Engineer: The target is an integral membrane protein from Aspergillaceae, possibly just one domain of it: MASGLFTDYRKPLLLTPLLTSTGTLMYAGCEALFYSAFTHSPIRAESNALLPRWFQRVFDRNIYLLVGLNMVTISTATAVLTLPNVSEVIVSKGSRKLFLSGLIGTCAHFVFAPTMLGIIENITSDRFGNCTEHMKHWLRVHYIRFIVADVPAWLAYIGGVLTTFAL

The starting binder is: LMKLFLEYFRGMVDDLKRKYYDARYDYHHYHHDDRYARYVRVLYSYWKRMRKLYDMMEMFFHFFFSALGLDP

Structure prediction before any mutation:
Amino acid sequence: MASGLFTDYRKPLLLTPLLTSTGTLMYAGCEALFYSAFTHSPIRAESNALLPRWFQRVFDRNIYLLVGLNMVTISTATAVLTLPNVSEVIVSKGSRKLFLSGLIGTCAHFVFAPTMLGIIENITSDRFGNCTEHMKHWLRVHYIRFIVADVPAWLAYIGGVLTTFAL
Amino acid sequence: LMKLFLEYFRGMVDDLKRKYYDARYDYHHYHHDDRYARYVRVLYSYWKRMRKLYDMMEMFFHFFFSALGLDP
């Protein structure tokens, strides 16, 4: 009974880091598309007045989605690397380094968090004014994080899954 | 790596707490205006929200790994 239980979880567990990191990547892309609209010429002046309250509401809700997806990614990738019956599969298939690299990249996303949160504070408090300039700064750091951490982690999980299930 | 990630996140929560108290002190002594009061309220809100997220994350990691038979 117990041995059948862990076998039932192996395929979903191996796939989940890829699935949730894909969700994270799509969310990051949507952020870039939607937030950059505030910085464009036709509405930029109005956006300076709107962003403090609007972005506070967005941040209050969206942080749970971001943390939730990354929480599942980190926990499932860690389980893949440490649960003996799953870990031996990725070792035998030669995909362990890919799952480890993905986990490192997912965690590296949060190295940017203090900087990003500081910019969000400047926007939502309206402490310095010109919130659209702060939004441009946030987007620049966001693009760097996307390229340096989010995409590499996602590609690593793709490679890990493809290598593990290849014959 | 899980415990290291949680400690890093807790460090961010503690930094926000310190930033809030520093800003509250500055509000009462140096910058007694409405805009700085808003800044202090934003910091308080973010500290409490990040602490809530940390508590949720710690509880989830403990539950998830306990259900898998791993030491949390």

Analyst: All structures and outcomes here are computed predictions, with no experimental test behind them.

Engineer: The first variant makes Y8M and R49K. Binder Y8 hydrogen-bonds to the backbone of target F110 and V111 and touches P114. Binder R49 forms a salt bridge with target D60, touches I63 and hydrogen-bonds to Y64. What happens?

Analyst: The pair is predicted to be helpful and gives us the working design. M8 still rests against target F110 and V111, K49 keeps the salt bridge, and binder M50 and M57 reach target F59 and V67. That added nonpolar packing may outweigh the lost hydrogen bonds.

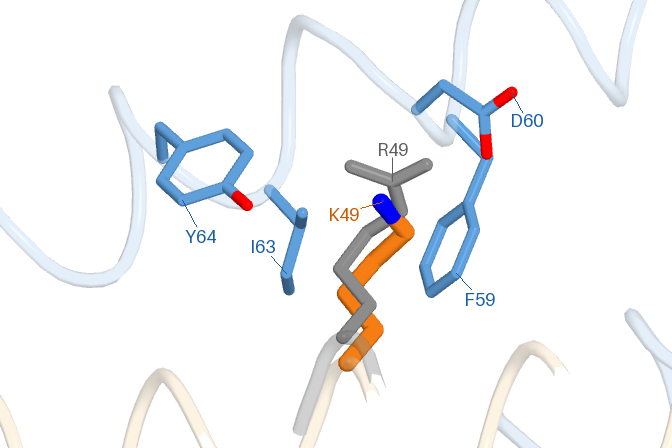
Binder edit R49K, with the old side chain gray, the new one orange, and target F59, D60, I63 and Y64 blue. Each close-up shows one of several predicted models, with close polar atoms joined by dashes; the description keeps to bonds found in a majority of the models.

Engineer: What about Y46L with F65Q? Binder Y46 lies among target F59, L117, I120 and E121 and hydrogen-bonds to T124, while binder F65 covers target S75, T78 and A79.

Analyst: They are predicted to be very harmful. Neither new side chain can be placed reliably, so contacts offer no explanation, though losing aromatic packing is a possibility.

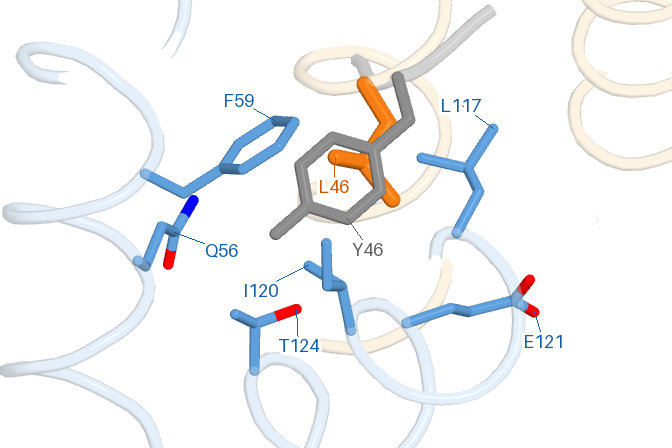
Y46L beside target F59, L117, I120, E121 and T124.

Engineer: And L53V, F60L, F61S and L70F? Binder L53 touches target I63, Y64 and V67. Binder F60 and F61 share target M71, the latter also reaching I74 and S75, and binder L70 meets target L83.

Analyst: The prediction is strongly harmful. V53 loses target I63, S61 only grazes target M71, and L60 and F70 make no lasting contact. Thinning so much hydrophobic surface at once probably accounts for it.

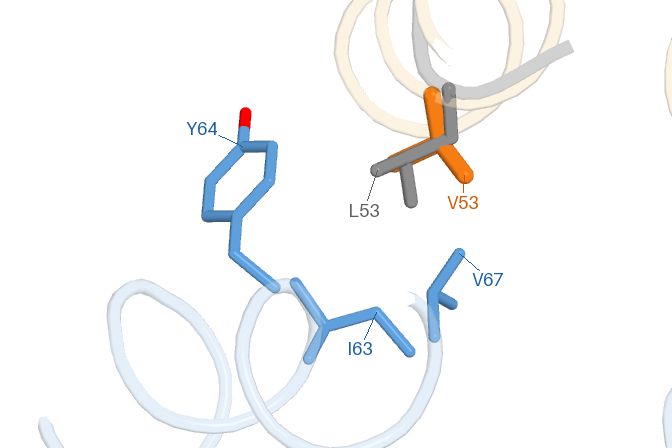
L53V with target I63, Y64 and V67.

Engineer: Next come Y46N, L53I, Y54H and M57Q. Binder Y46 and L53 sit as described, Y54 has no stable target contact, and M57 touches target V67 and M71.

Analyst: These are predicted to be harmless but bring no gain, so they are not kept. N46 brushes target Q56, F59 and E121, I53 and Q57 retain their predecessors' partners, and H54 stays free. The large ring at binder position 46 seems dispensable, which casts suspicion on F65Q in the earlier pair.

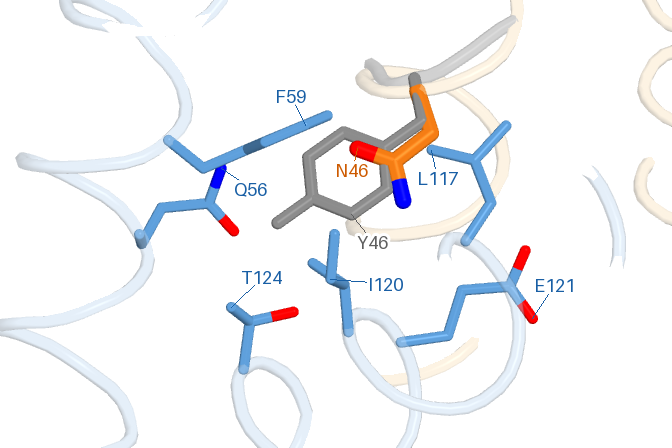
Y46N near target Q56, F59, E121 and T124.

Engineer: How do L1A, Y46F and F65I fare? Binder L1 touches target L103, I104 and C107, binder Y46 bonds to target T124, and binder F65 covers target S75, T78 and A79.

Analyst: Together they are predicted to do considerable harm. A1 keeps only target L103, F46 retains most of its packing without the hydrogen bond, and I65 disengages. I suspect the lost packing at binder positions 1 and 65, although neither edit is isolated.

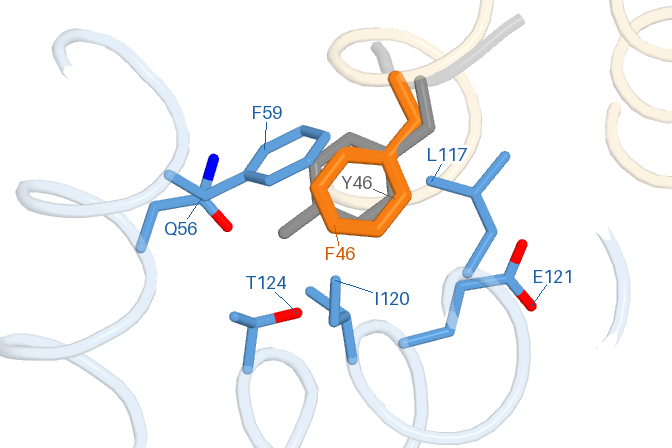
Y46F among target F59, I120, E121 and T124.

Engineer: Take L43N and L70F. Binder L43 leans on target E121, and binder L70, in the closing loop, on target L83.

Analyst: This variant is predicted to be very harmful. N43 hydrogen-bonds to target E121, but binder K19 loses its salt bridge there. F70 meets target T82 instead, and binder R38 approaches the like-charged target R53. The binder appears to shift, at a cost that one new hydrogen bond cannot repay.

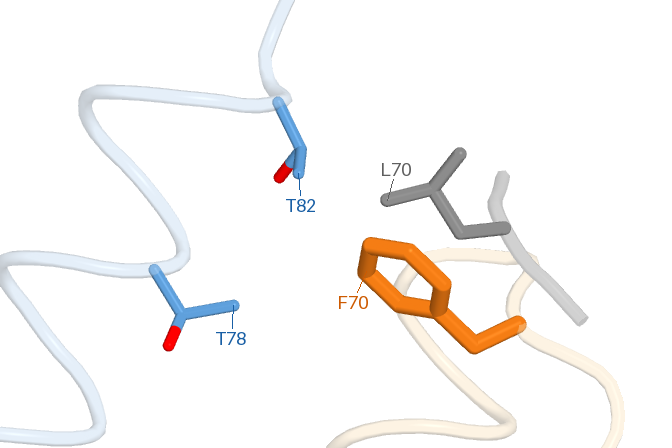
L70F near target T78 and T82, with the old binder overlaid on the new pose.

Engineer: What of L1M, L16H and Y46N? Binder L1 touches target L103, I104 and C107, binder L16 touches target L117, and binder Y46 spans target F59 and the stretch from L117 to T124.

Analyst: The set is predicted to be helpful, and all three edits enter the working design. H16 keeps target L117, and both H16 and N46 hydrogen-bond to target E121. M1 holds target L103 and I104. Polar partners plausibly suit the glutamate, though the credit belongs to the combination.

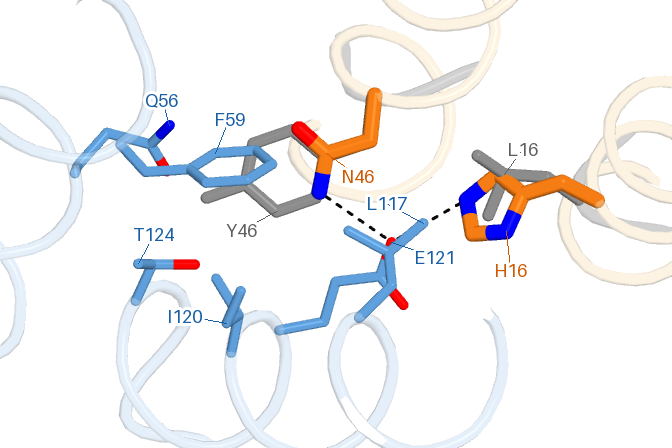
Y46N and L16H with target F59, L117, E121 and T124.

Engineer: Now M8Y and F61M. Binder M8 only skims target C107, F110 and V111, while binder F61 contacts target M71, I74 and S75.

Analyst: The predicted effect is neutral, and the working design stands. Y8 regains a hydrogen bond to the backbone of target F110, while M61 touches only target M71. The gain and loss may cancel.

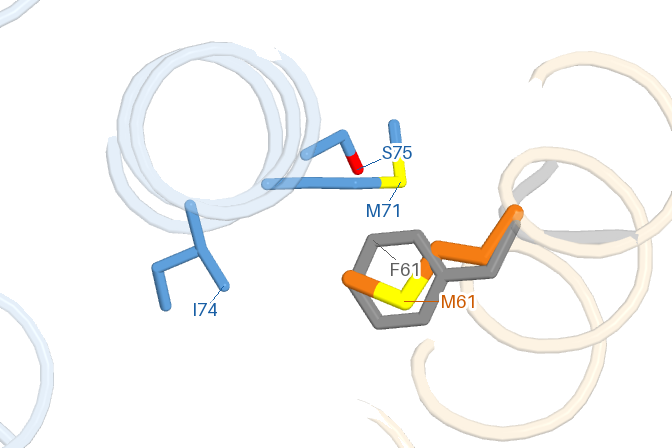
F61M beside target M71, I74 and S75.

Engineer: Suppose M8Y and F61M come with M2A and R51E. Binder M2 touches target I74, S75 and T78, and binder R51 has no regular partner on the target.

Analyst: That combination is predicted to be helpful, and all four edits carry forward. A2 touches target T78, Y8 bonds to the target F110 backbone, M61 reaches target M71 and I74, and binder L70 adds target A79. E51 stays off the interface. Since the other two edits were neutral together, M2A or R51E evidently matters, perhaps because alanine lets its neighbours settle.

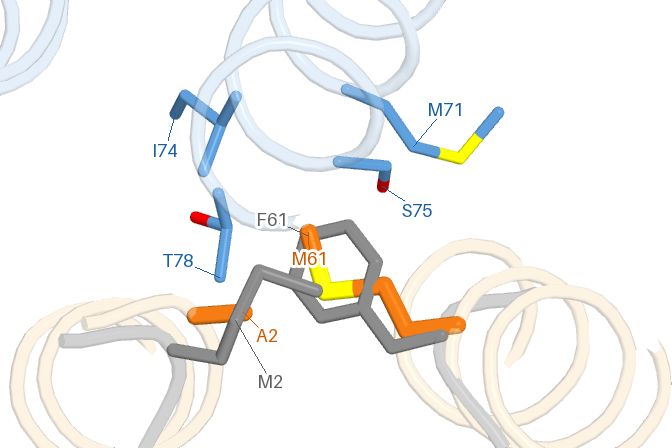
F61M and M2A with target M71, I74, S75 and T78.

Engineer: What about Y8G, R38F and F64Q? Binder Y8 and R38 bond to the backbone of target F110 and S125 respectively, and binder F64 lies over target S75, T76 and A79.

Analyst: They are predicted to be strongly harmful. G8 loses contact, F38 touches target S125 without the bond, and Q64 trades its packing for a hydrogen bond to target S75. That small-residue surface may prefer a ring, and glycine may also loosen the binder's first helix.

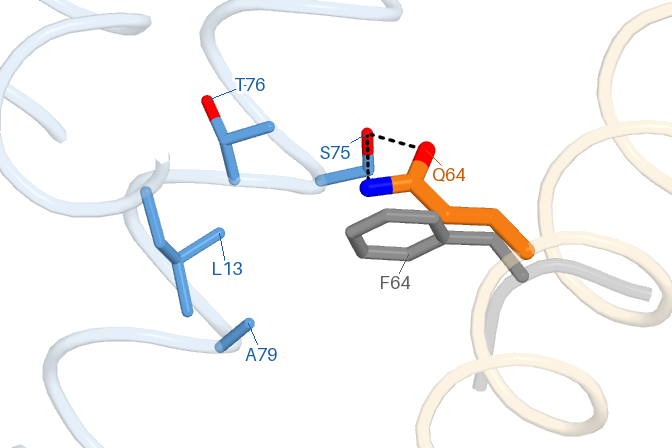
F64Q near target L13, S75, T76 and A79.

Engineer: And D22R with S66G? Neither binder residue consistently touches the target.

Analyst: They are predicted to be harmless and are not adopted. Both new residues also stay clear of the target, which probably explains the tolerance despite some contact changes elsewhere.

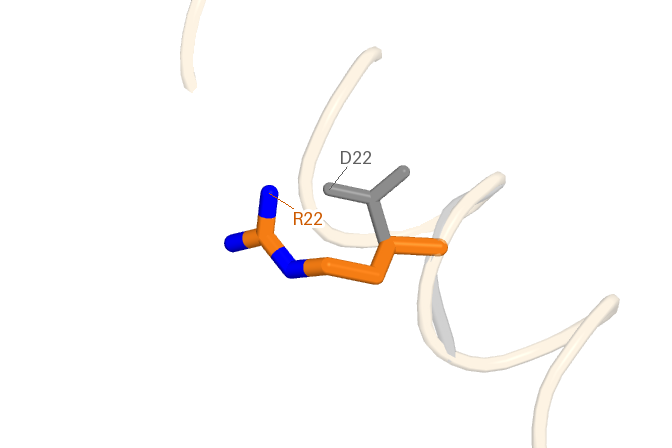
D22R, with no target residue near enough to draw.

Engineer: Consider Y39F, F60L, F64K and F65M. Binder Y39 touches target S125 and hydrogen-bonds to R127. The three binder phenylalanines cover target M71, S75, T76, T78 and A79.

Analyst: A harmful result is predicted. F39 loses the hydrogen bond, L60 touches target M71 and S75, K64 keeps only target A79, and M65 finds no stable partner. Reduced coverage of that target helix is a likely contributor.

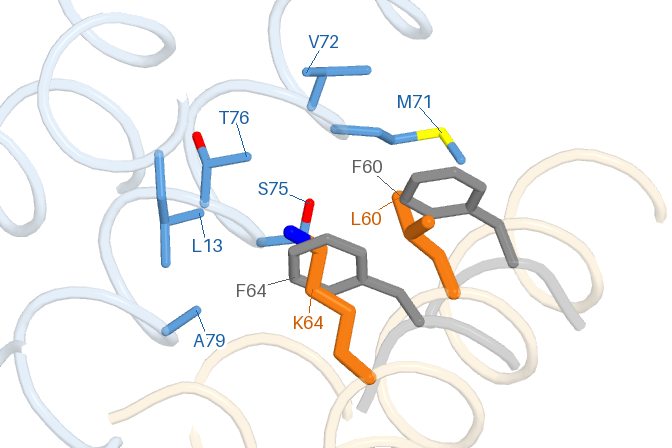
F64K and F60L along target M71, V72, S75, T76 and A79.

Engineer: How about F9L, M56F and F60L? Binder F9 grazes target F110, binder M56 grazes target Y64 and M71, and binder F60 rests on target M71.

Analyst: These are predicted to be harmful. Yet L9 packs against target F110, F56 against target Y64, V67 and G68, and L60 against target M71. Binder A2, K49 and M61 lose contacts while others gain them, so the cause is unclear.

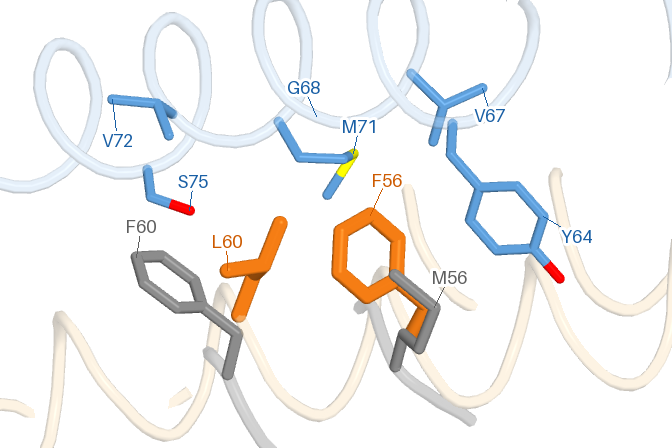
M56F and F60L with target Y64, V67, G68 and M71.

Engineer: Next are M1L, Y8W and L53I. Binder M1 touches target L103 and C107, binder Y8 bonds to target F110, and binder L53 meets target I63, Y64 and V67.

Analyst: The variant is predicted to do harm. L1 loses target C107, I53 loses target I63, and W8 touches target F110 and V111 without the hydrogen bond. Several small losses may add up.

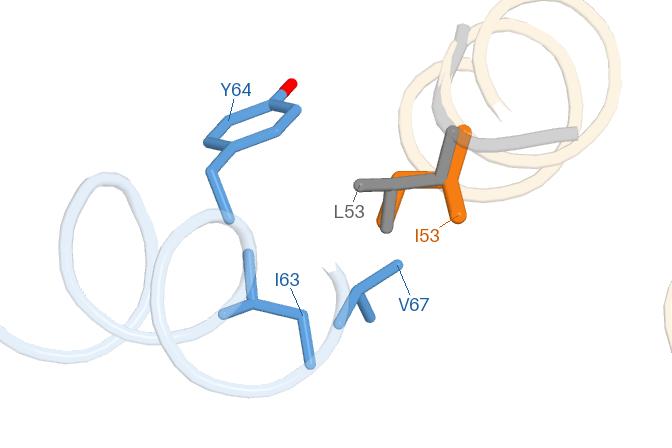
L53I beside target I63, Y64 and V67.

Engineer: What happens with M12L, R35S and R38V? Binder M12 touches target A113 and P114, and the two arginines bond to the backbone of target D126 and S125.

Analyst: The edits are predicted to be harmless, leaving the working design unchanged. L12 keeps target P114, S35 brushes target R127, and V38 rests on target S125. The arginines' bonds to this target region appear dispensable.

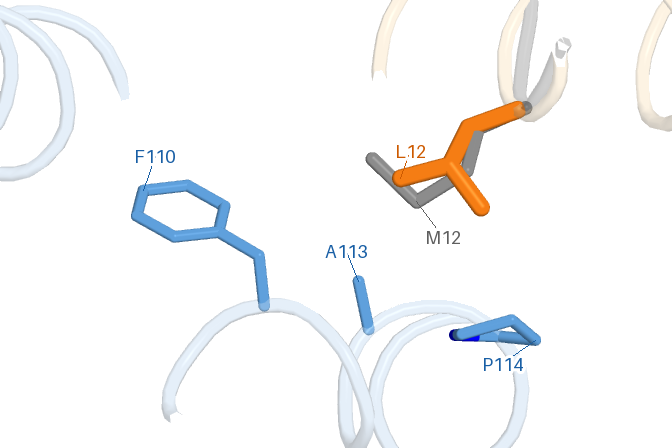
M12L near target F110, A113 and P114.

Engineer: And M1F with F60K? Binder M1 sits on target L103 and C107, and binder F60 on target M71.

Analyst: Substantial harm is predicted. F1 adds target I104 and K60 still reaches target M71, but binder A2, F5 and K49 lose contacts. A charge against this nonpolar surface may be costly, or the ring at position 1 may displace its neighbours.

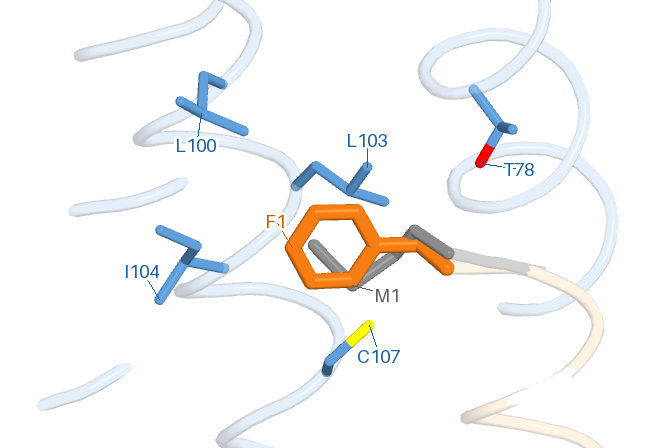
M1F with target L103, I104 and C107.

Engineer: Take Y36F and N46P. Binder Y36 lightly touches target R127, and binder N46 hydrogen-bonds to target E121.

Analyst: This pair is predicted to be very harmful. Neither new residue holds onto the target. Proline cannot donate that hydrogen bond and probably distorts the binder's second helix.

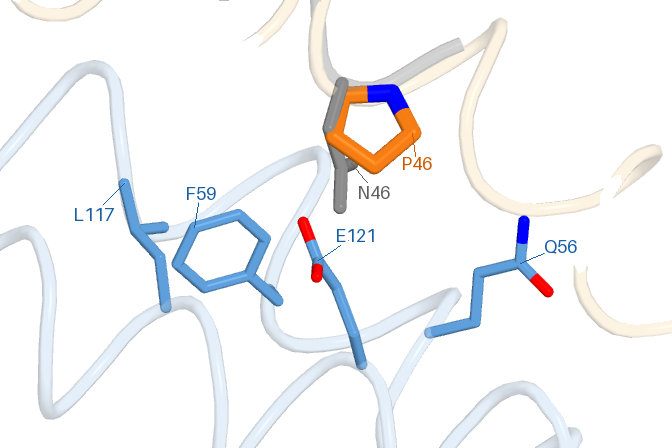
N46P near target Q56, F59, L117 and E121.

Engineer: What about Y8R and L53I? Binder Y8 bonds to target F110, and binder L53 contacts target I63, Y64 and V67.

Analyst: The prediction is harmless, and neither edit is kept. R8 loses contact, while I53 retains the leucine's partners. The tyrosine's bond therefore looks optional, and its loss alone is unlikely to explain the Y8G and Y8W variants.

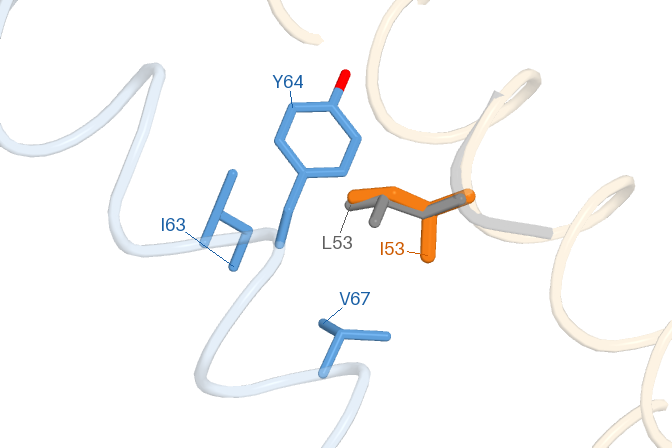
L53I against target I63, Y64 and V67.

Engineer: How do M56L and F65P fare? Binder M56 skims target Y64 and M71, and binder F65 covers target S75, T78 and A79.

Analyst: They are predicted to be strongly harmful. L56 only brushes target M71, P65 disengages, and binder F64 and L70 both lose target A79. Proline removes the ring and may also disturb the end of the helix.

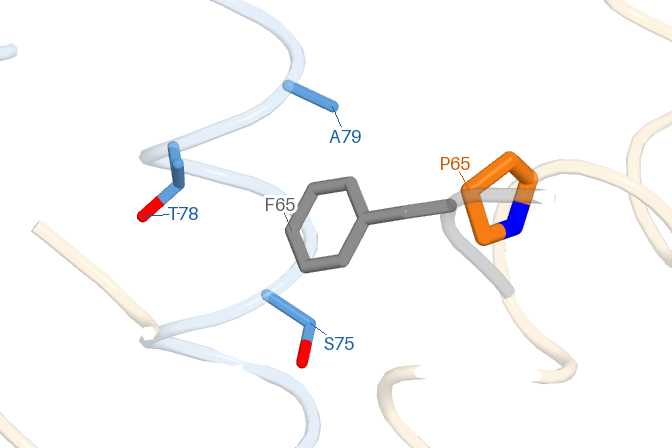
F65P beside target S75, T78 and A79.

Engineer: Which design comes out best overall?

Analyst: It is the working design carrying L1M, M2A, L16H, Y46N, R49K, R51E and F61M, with tyrosine restored at position 8: MAKLFLEYFRGMVDDHKRKYYDARYDYHHYHHDDRYARYVRVLYSNWKKMEKLYDMMEMFMHFFFSALGLDP

It is predicted to be far better than the start, and its interface is modelled with confidence.

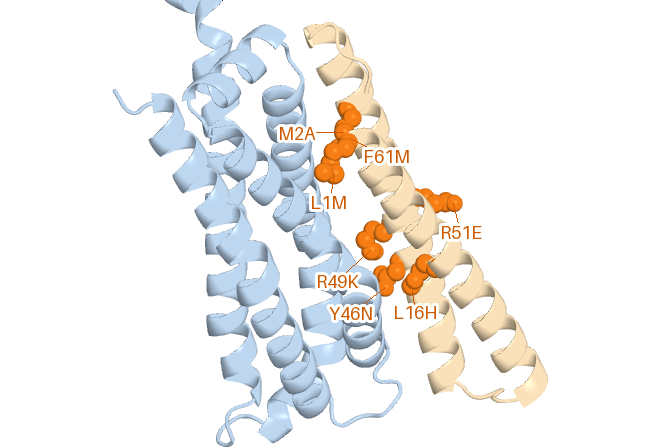
The whole final complex, with the target pale blue, the binder pale orange and side chains that differ from the start as orange spheres.

Engineer: So what does this target want from a binder?

Analyst: The predictions favor a long hydrophobic face with polar partners for the target's acidic residues. Binder L53, M57, F60, M61, F64, F65 and L70 follow the target from I63 to L83, while binder M1, F5 and M12 cover the target from L103 to P114. Around target E121, the favored arrangement has hydrogen-bonding side chains at binder positions 16 and 46 and lysine at 19. Binder K49 pairs with target D60, and a small residue fits at binder position 2.

Binder positions 8, 22, 35, 38 and 66 tolerate some change. Every variant replacing binder F60, F64, F65 or L70 is predicted to be harmful, though each carries other edits too. The predictions thus favor keeping those three rings and that leucine, keeping charge off the hydrophobic face, and avoiding proline in the second helix.